Student: The target is cytochrome c oxidase assembly factor 6 from the Tremellales fungi, possibly just one domain of it, and the binder is a nanobody.

Target sequence: MFGLFSSSSSSPPPTTSTNPPNKAERQACWDSRDTYFTCLTDNGVRLAGEEGKGVCEKEKEVYSRNCGKSWIDYFNKRRALELRQKATFDAASKQRDENPANVGR

Starting nanobody: EVKLVESGGGLVQPGGSLRLSCAASGSLSSFWHVGWYRQTPGKQRDLVADIFSDGDIDYGDSVKGRFTISRDNTKNTVYLQMNSLKPEDTAVYYCYGLSQSDDDYWGQGTQVTVSS

Computed backbone of the complex, before any changes:
């Protein structure tokens, strides 16, 4: 006897670069991104792809399966940019704190 | 509430150029990204180009080197410059935005026809 679970009429579009992901697919992608990026941070890896042999491989696999290439490229670049922007913001905040006459918004 | 309105589609000969515009009725900063998808009859939509809130850009493989996406934050408009157009580029082009509140926004679509 074949299985009792019939496929739903709404099939997920997981593997093509066609339609943008739906909300459930976006959530799965974002959750796996967070898991992978947390793993990179916990292992002292600054840039995605530089983790080396055996580090975060399972997390990277799930991330790559759940996210399309465009989102992966965006998130990896955004993580790197966010680190640079944080350094710039921290320097600007330090300059503002050291110059109390500057009360701009 | 934000709306996306496309313009600039039309009929062009192979090798020609067109410039599409997508005007947002609100701030582009409220989006994770805004970009372009296209659809030909009987096929799924394809990613054409996408520009993220931090300025990062991604292109579909079939348009790399021929199409350029850009944005003007003062006009809340995203542009698609399409050069070296081919008959295979014939499609309805949709502006698409994903808001930071996780809402999808689609424009009405603009027809691009490349025919000799």

Where is the site?

Tutor: It spans target loop residues S17 to P20 and helical residues K23, R26, W30, S70, W71, D73, Y74, K77 and R78. Numbering is sequential along each chain, with no antibody scheme. Every structure and effect on binding here comes from computation rather than experiment. Each mutant is compared with the baseline, the best design so far.

Student: How would you categorise the binder substitution I57->T?

Tutor: Affinity-neutral, by prediction. I57 in CDR2 has no stable contact, and threonine only grazes target S70, so little changes. The baseline keeps isoleucine.

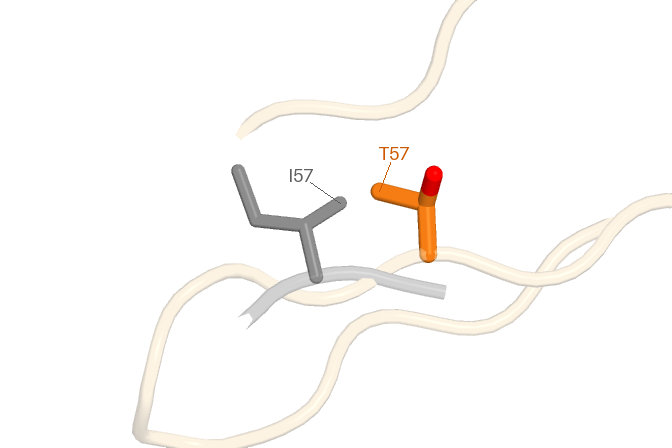
I57->T, with no target residue near enough to draw; close-ups show old side chains gray, new ones orange and target residues blue. Each close-up shows one of several predicted models, with close polar atoms joined by dashes; the discussion ignores those that don't recur across predictions.

Student: What is the expected affinity change for D54->Q + D104->N?

Tutor: A decrease. D54 in CDR2 brushes target Y74, while D104 in CDR3 forms a salt bridge with target R26. The mutant cannot be placed reliably. Neutralising the arginine's partner is a plausible cause, though two residues change together.

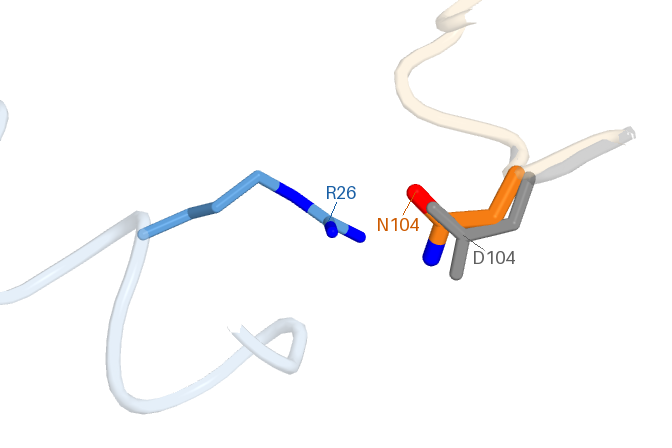
D104->N near target R26, overlaid on the earlier pose.

Student: Would F52->L + D56->N be a step backward?

Tutor: Yes, predicted binding worsens. In CDR2, F52 rests against target W71 and Y74, and D56 pairs with target K77. The mutant gives up both an aromatic ring and a charge, and its position is too uncertain to tell which matters.

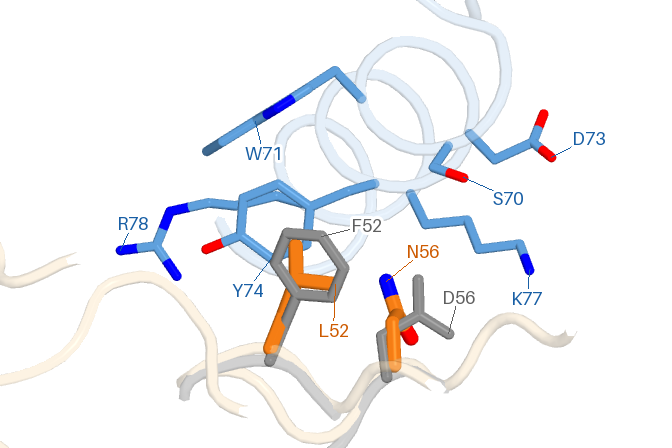
F52->L + D56->N near target W71, Y74 and K77, overlaid on the earlier pose.

Student: Which category does F52->I fall into?

Tutor: Affinity-reducing in the model, with no trustworthy binding arrangement. This isolates position 52. Isoleucine is still hydrophobic, so I infer that target W71 and Y74 suit a broad, flat ring better than a branched chain.

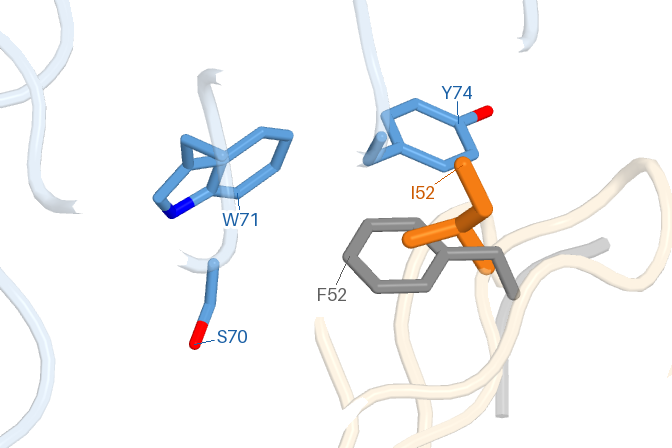
F52->I near target S70, W71 and Y74, overlaid on the earlier pose.

Student: What change is expected from W32->F?

Tutor: An increase in predicted affinity. W32 in CDR1 lies against target W71 alone, whereas phenylalanine reaches W30, W71 and Y74. The smaller ring seems to fit better among these aromatics. This mutant becomes the baseline.

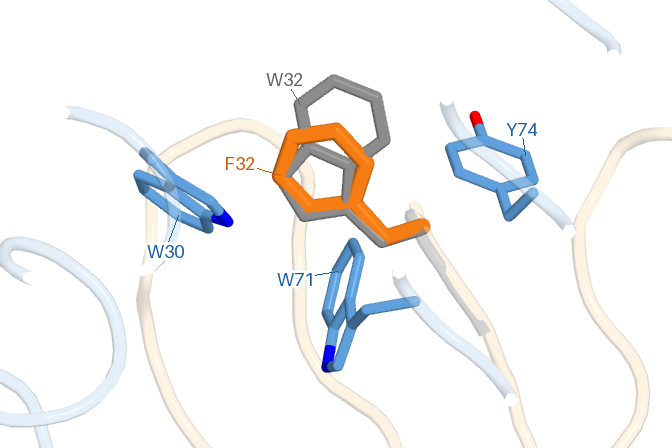
W32->F among target W30, W71 and Y74, with the old binder overlaid on the new pose.

Student: Is D56->V + D104->G a step backward?

Tutor: Yes, a large one in the predictions. It removes the binder's salt bridges from D56 to target K77 and from D104 to target R26, and no dependable placement emerges. Either loss could be responsible.

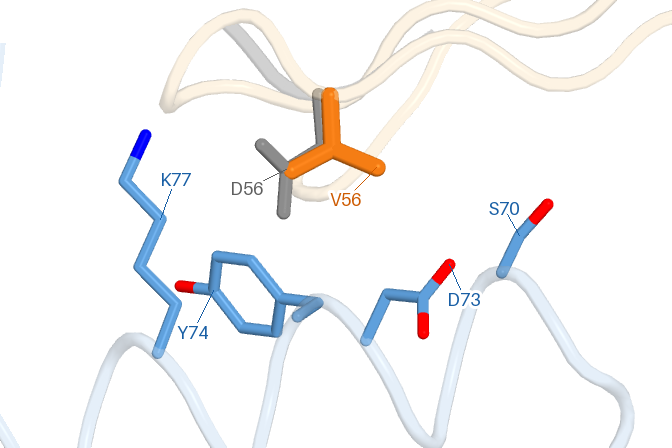
D56->V near target S70, D73, Y74 and K77.

Student: How do you classify Y96->R + D102->N?

Tutor: Strongly affinity-reducing, as computed. In CDR3, Y96 covers target P20, while D102 pairs with target R26 and touches K23 and W30. The mutant's docking is uncertain. Adding a positive charge and removing a negative one probably suits this basic patch poorly.

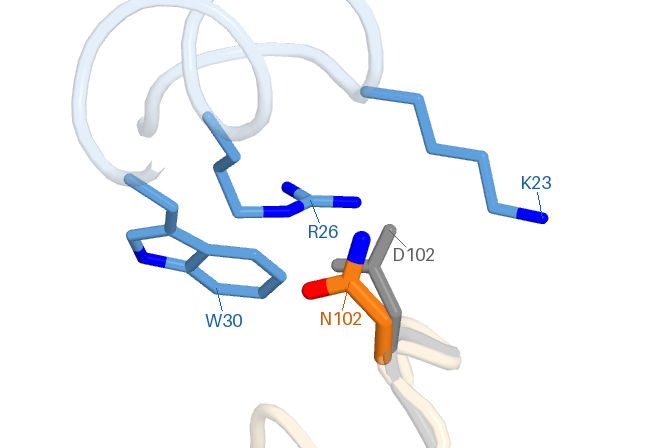
D102->N near target K23, R26 and W30, overlaid on the earlier pose.

Student: What should we expect for affinity with D58->S?

Tutor: A predicted decrease. D58 in CDR2 sits against target S70 and hydrogen-bonds to it; with serine, the model finds no convincing arrangement. Serine can hydrogen-bond too, but may lack the necessary reach or charge.

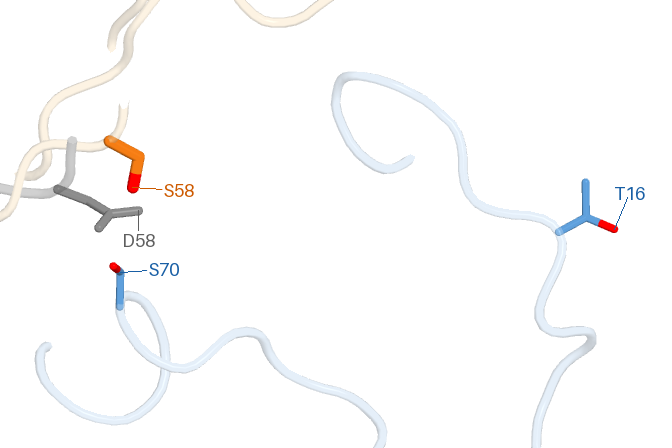
D58->S near target T16 and S70.

Student: Would S53->D + D56->L set the binder back?

Tutor: No, it is a predicted step forward. In CDR2, S53 only skims target Y74, whereas aspartate presses against it and makes a hydrogen bond. L56 trades the salt bridge with target K77 for packing along S70, D73 and Y74. Elsewhere, binder L98 gains contact with target W30, and binder D103 pairs with target K23.

Closer packing along the helix may outweigh the lost bridge, though neither substitution can take sole credit. Both enter the baseline.

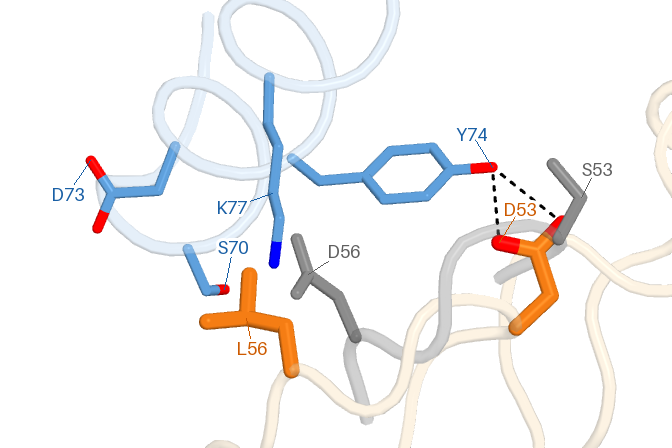
S53->D + D56->L beside target S70, D73, Y74 and K77.

Student: How would you categorise D104->G?

Tutor: Sharply affinity-reducing, by prediction. The salt bridge to target R26 dwindles to a glancing contact. Binder D53 also loses its packing against target Y74, and binder D58 its hydrogen bond to target S70. New hydrogen bonds, from binder D50 to target S70 and binder Y96 to target R26, do not compensate. This single substitution suggests that D104 anchors the interface, although glycine may also loosen the loop.

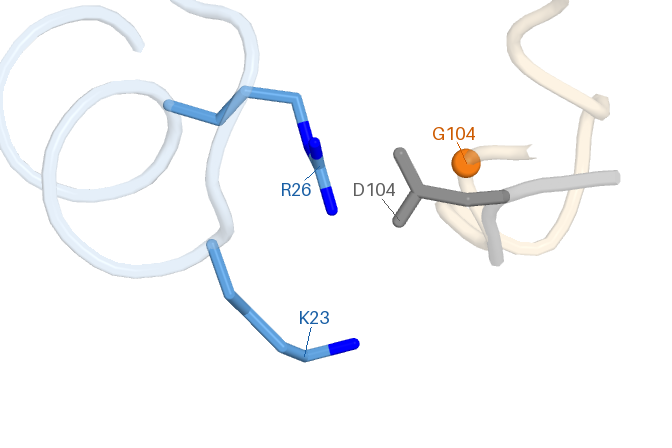
D104->G near target K23 and R26.

Student: What is the expected affinity change for V34->I + S101->D?

Tutor: A large decrease. Neither position 34 in CDR1 nor 101 in CDR3 holds a contact, before or after. Binder D58 loses its hydrogen bond to target S70, but the contacts do not explain why.

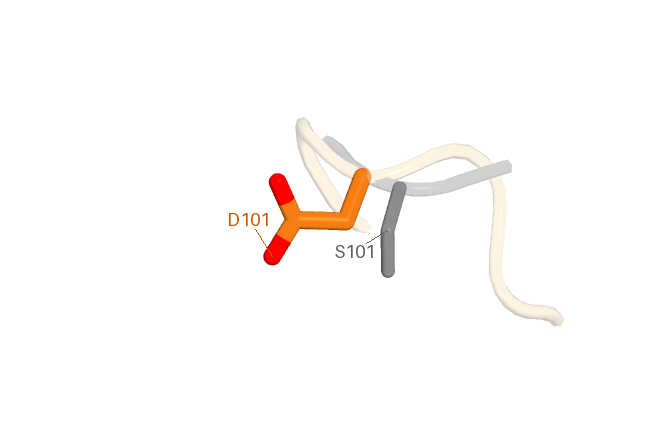
S101->D, with no target residue near enough to draw.

Student: Would F52->L + D58->L be a step backward?

Tutor: Yes, modelled binding worsens greatly, and the mutant has no reliable placement. Binder F52 spans target S70, W71 and Y74, and binder D58 hydrogen-bonds to S70. Leucine supplies neither a ring nor a polar group, consistent with the earlier single substitutions at both positions.

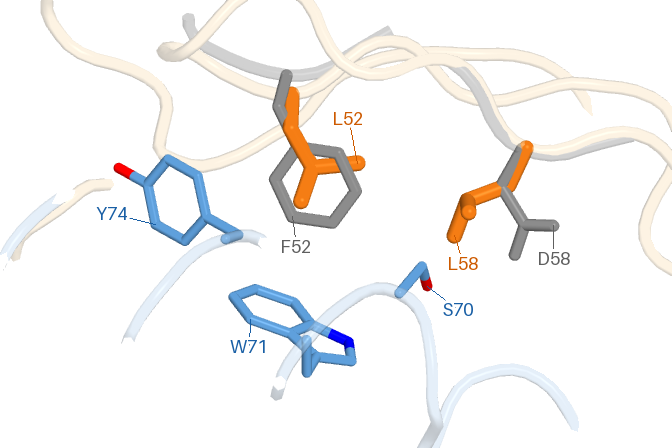
F52->L + D58->L near target S70, W71 and Y74, overlaid on the earlier pose.

Student: Which category fits F32->P + D102->G?

Tutor: Heavily affinity-reducing in the model. The binder gives up the ring lying against target W71 and Y74, and a salt bridge to target R26. Proline and glycine may also reshape their loops, but the predicted complex is too uncertain to apportion blame.

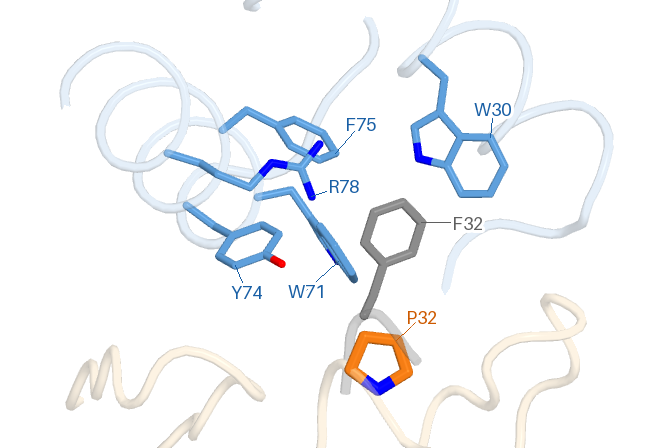
F32->P near target W30, W71 and Y74.

Student: What change is expected from H33->V + Y96->L?

Tutor: A decrease in predicted affinity. H33 in CDR1 leans on target W71, a contact valine does not keep. L96 still meets target P20, as tyrosine does, while binder L98 loses target W30. Thinner packing around the tryptophans may be the cause, though neither substitution is isolated.

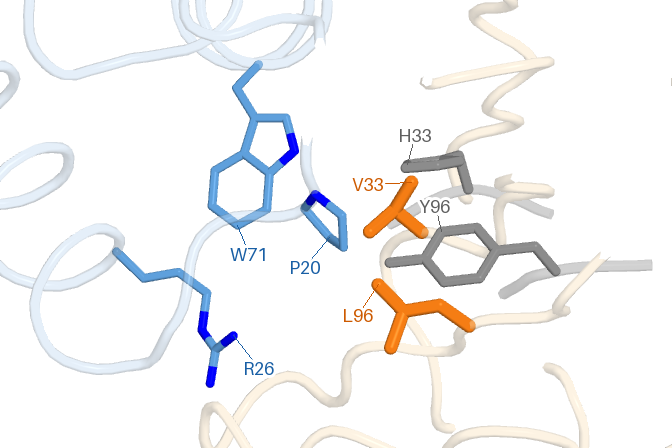
H33->V + Y96->L near target P20, R26 and W71.

Student: Is D50->L + Q100->E a step backward?

Tutor: No, the predictions make it a step forward. Position 50 in CDR2 has no lasting contact either way, and glutamate loses the faint contact of Q100, in CDR3, with target R78. Binder framework residue R45 regains a backbone-to-backbone hydrogen bond with target N19, while binder L98 loses target W30. These contacts do not clearly explain the gain. Both substitutions join the baseline.

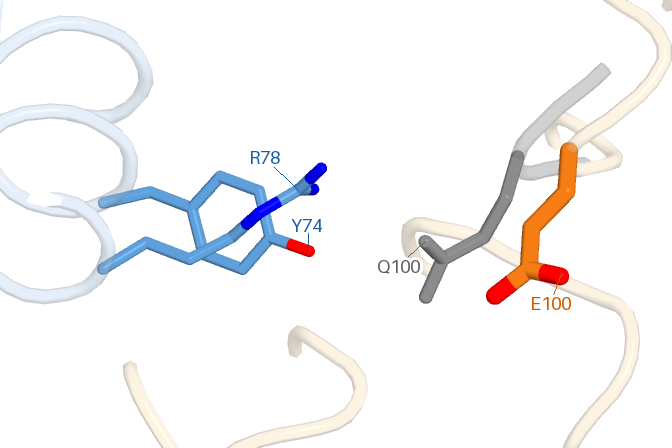
Q100->E near target Y74 and R78.

Student: How do you classify H33->Y + D104->G?

Tutor: Affinity-reducing, as computed. Tyrosine keeps histidine's contact with target W71, but glycine abandons the salt bridge to target R26, and binder R45 loses a hydrogen bond with target N19. Given its earlier effect alone, D104->G is the likelier cause.

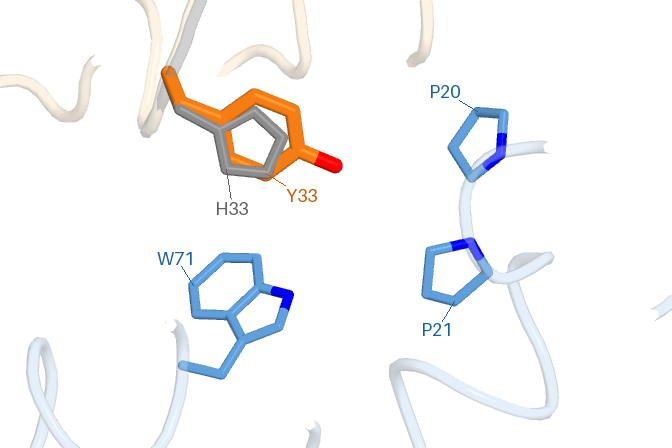
H33->Y near target P20, P21 and W71, with the old binder overlaid on the new pose.

Student: What is the expected affinity change for H33->Y + S99->T?

Tutor: A decrease. Y33 again meets target W71, and position 99 in CDR3 has no stable contact either way. Binder F32 loses target W30 and gains F75, and binder D102 adds contact with target K23 and a backbone hydrogen bond to R26. Binder R45, however, loses its hydrogen bonds with target N19. That happens in both Y33 mutants, so the larger ring may nudge the target loop away.

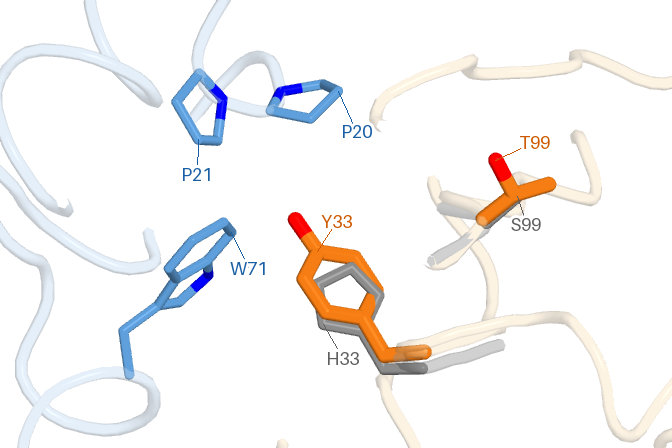
H33->Y + S99->T near target P20, P21 and W71.

Student: Would S30->I be a step backward?

Tutor: No, by prediction it is more like standing still. Neither side chain at this CDR1 position engages the target, so the added hydrophobic surface apparently goes unused. The baseline keeps serine.

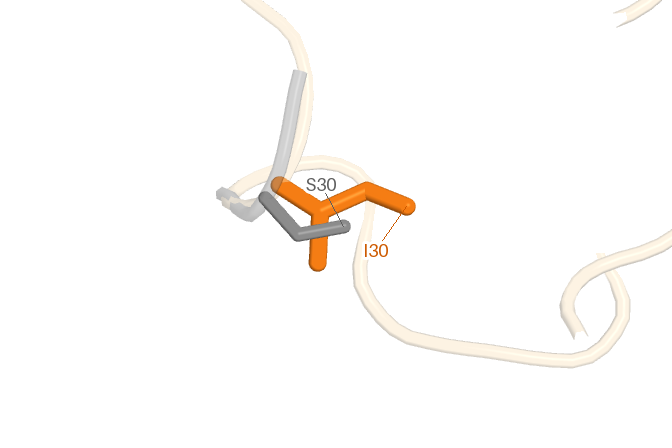
S30->I, with no target residue near enough to draw.

Student: Which design comes out best overall?

Tutor: The one carrying W32->F + D50->L + S53->D + D56->L + Q100->E. It is predicted to bind far better than the start, although its modelled interface is only moderately certain.

Final nanobody: EVKLVESGGGLVQPGGSLRLSCAASGSLSSFFHVGWYRQTPGKQRDLVALIFDDGLIDYGDSVKGRFTISRDNTKNTVYLQMNSLKPEDTAVYYCYGLSESDDDYWGQGTQVTVSS

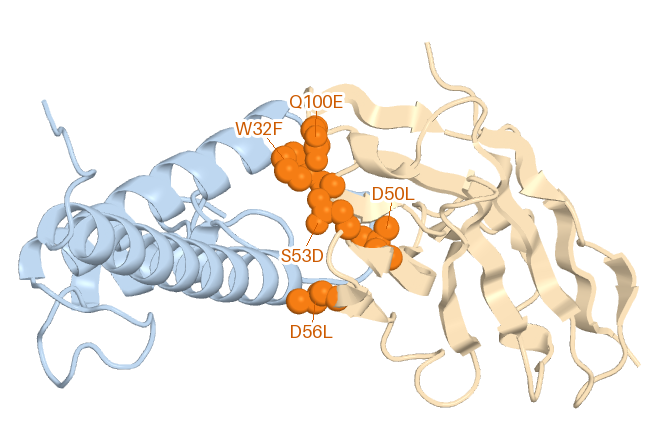
The final complex, with the target pale blue, the binder pale orange and side chains that differ from the start as orange spheres.

Student: So what does this target want from a binder?

Tutor: The predictions favor rings against its aromatic patch of W30, W71 and Y74: binder F32, F52 and H33, with L98 alongside. At position 32, phenylalanine outperforms tryptophan. Along the helix from target S70 to K77, they favor binder D58 for its hydrogen bond and the pairing of D53 with L56, while binder D54 takes up the salt bridge to K77.

The target's basic patch calls for acidic side chains: binder D102 and D104 facing R26, and D103 facing K23. The best supported is D104. The target loop from S17 to P20 is held by backbone hydrogen bonds from binder R45 and L47, and by packing from binder Y37, Y96 and W106.

The predictions argue against aliphatic replacements for binder F52 and against stripping the carboxylate from D58 or D104. Changes at binder H33, Y96 and D102 also fare badly, though only in combinations. Even positions without direct contacts need care, since substitutions there can move predicted binding either way.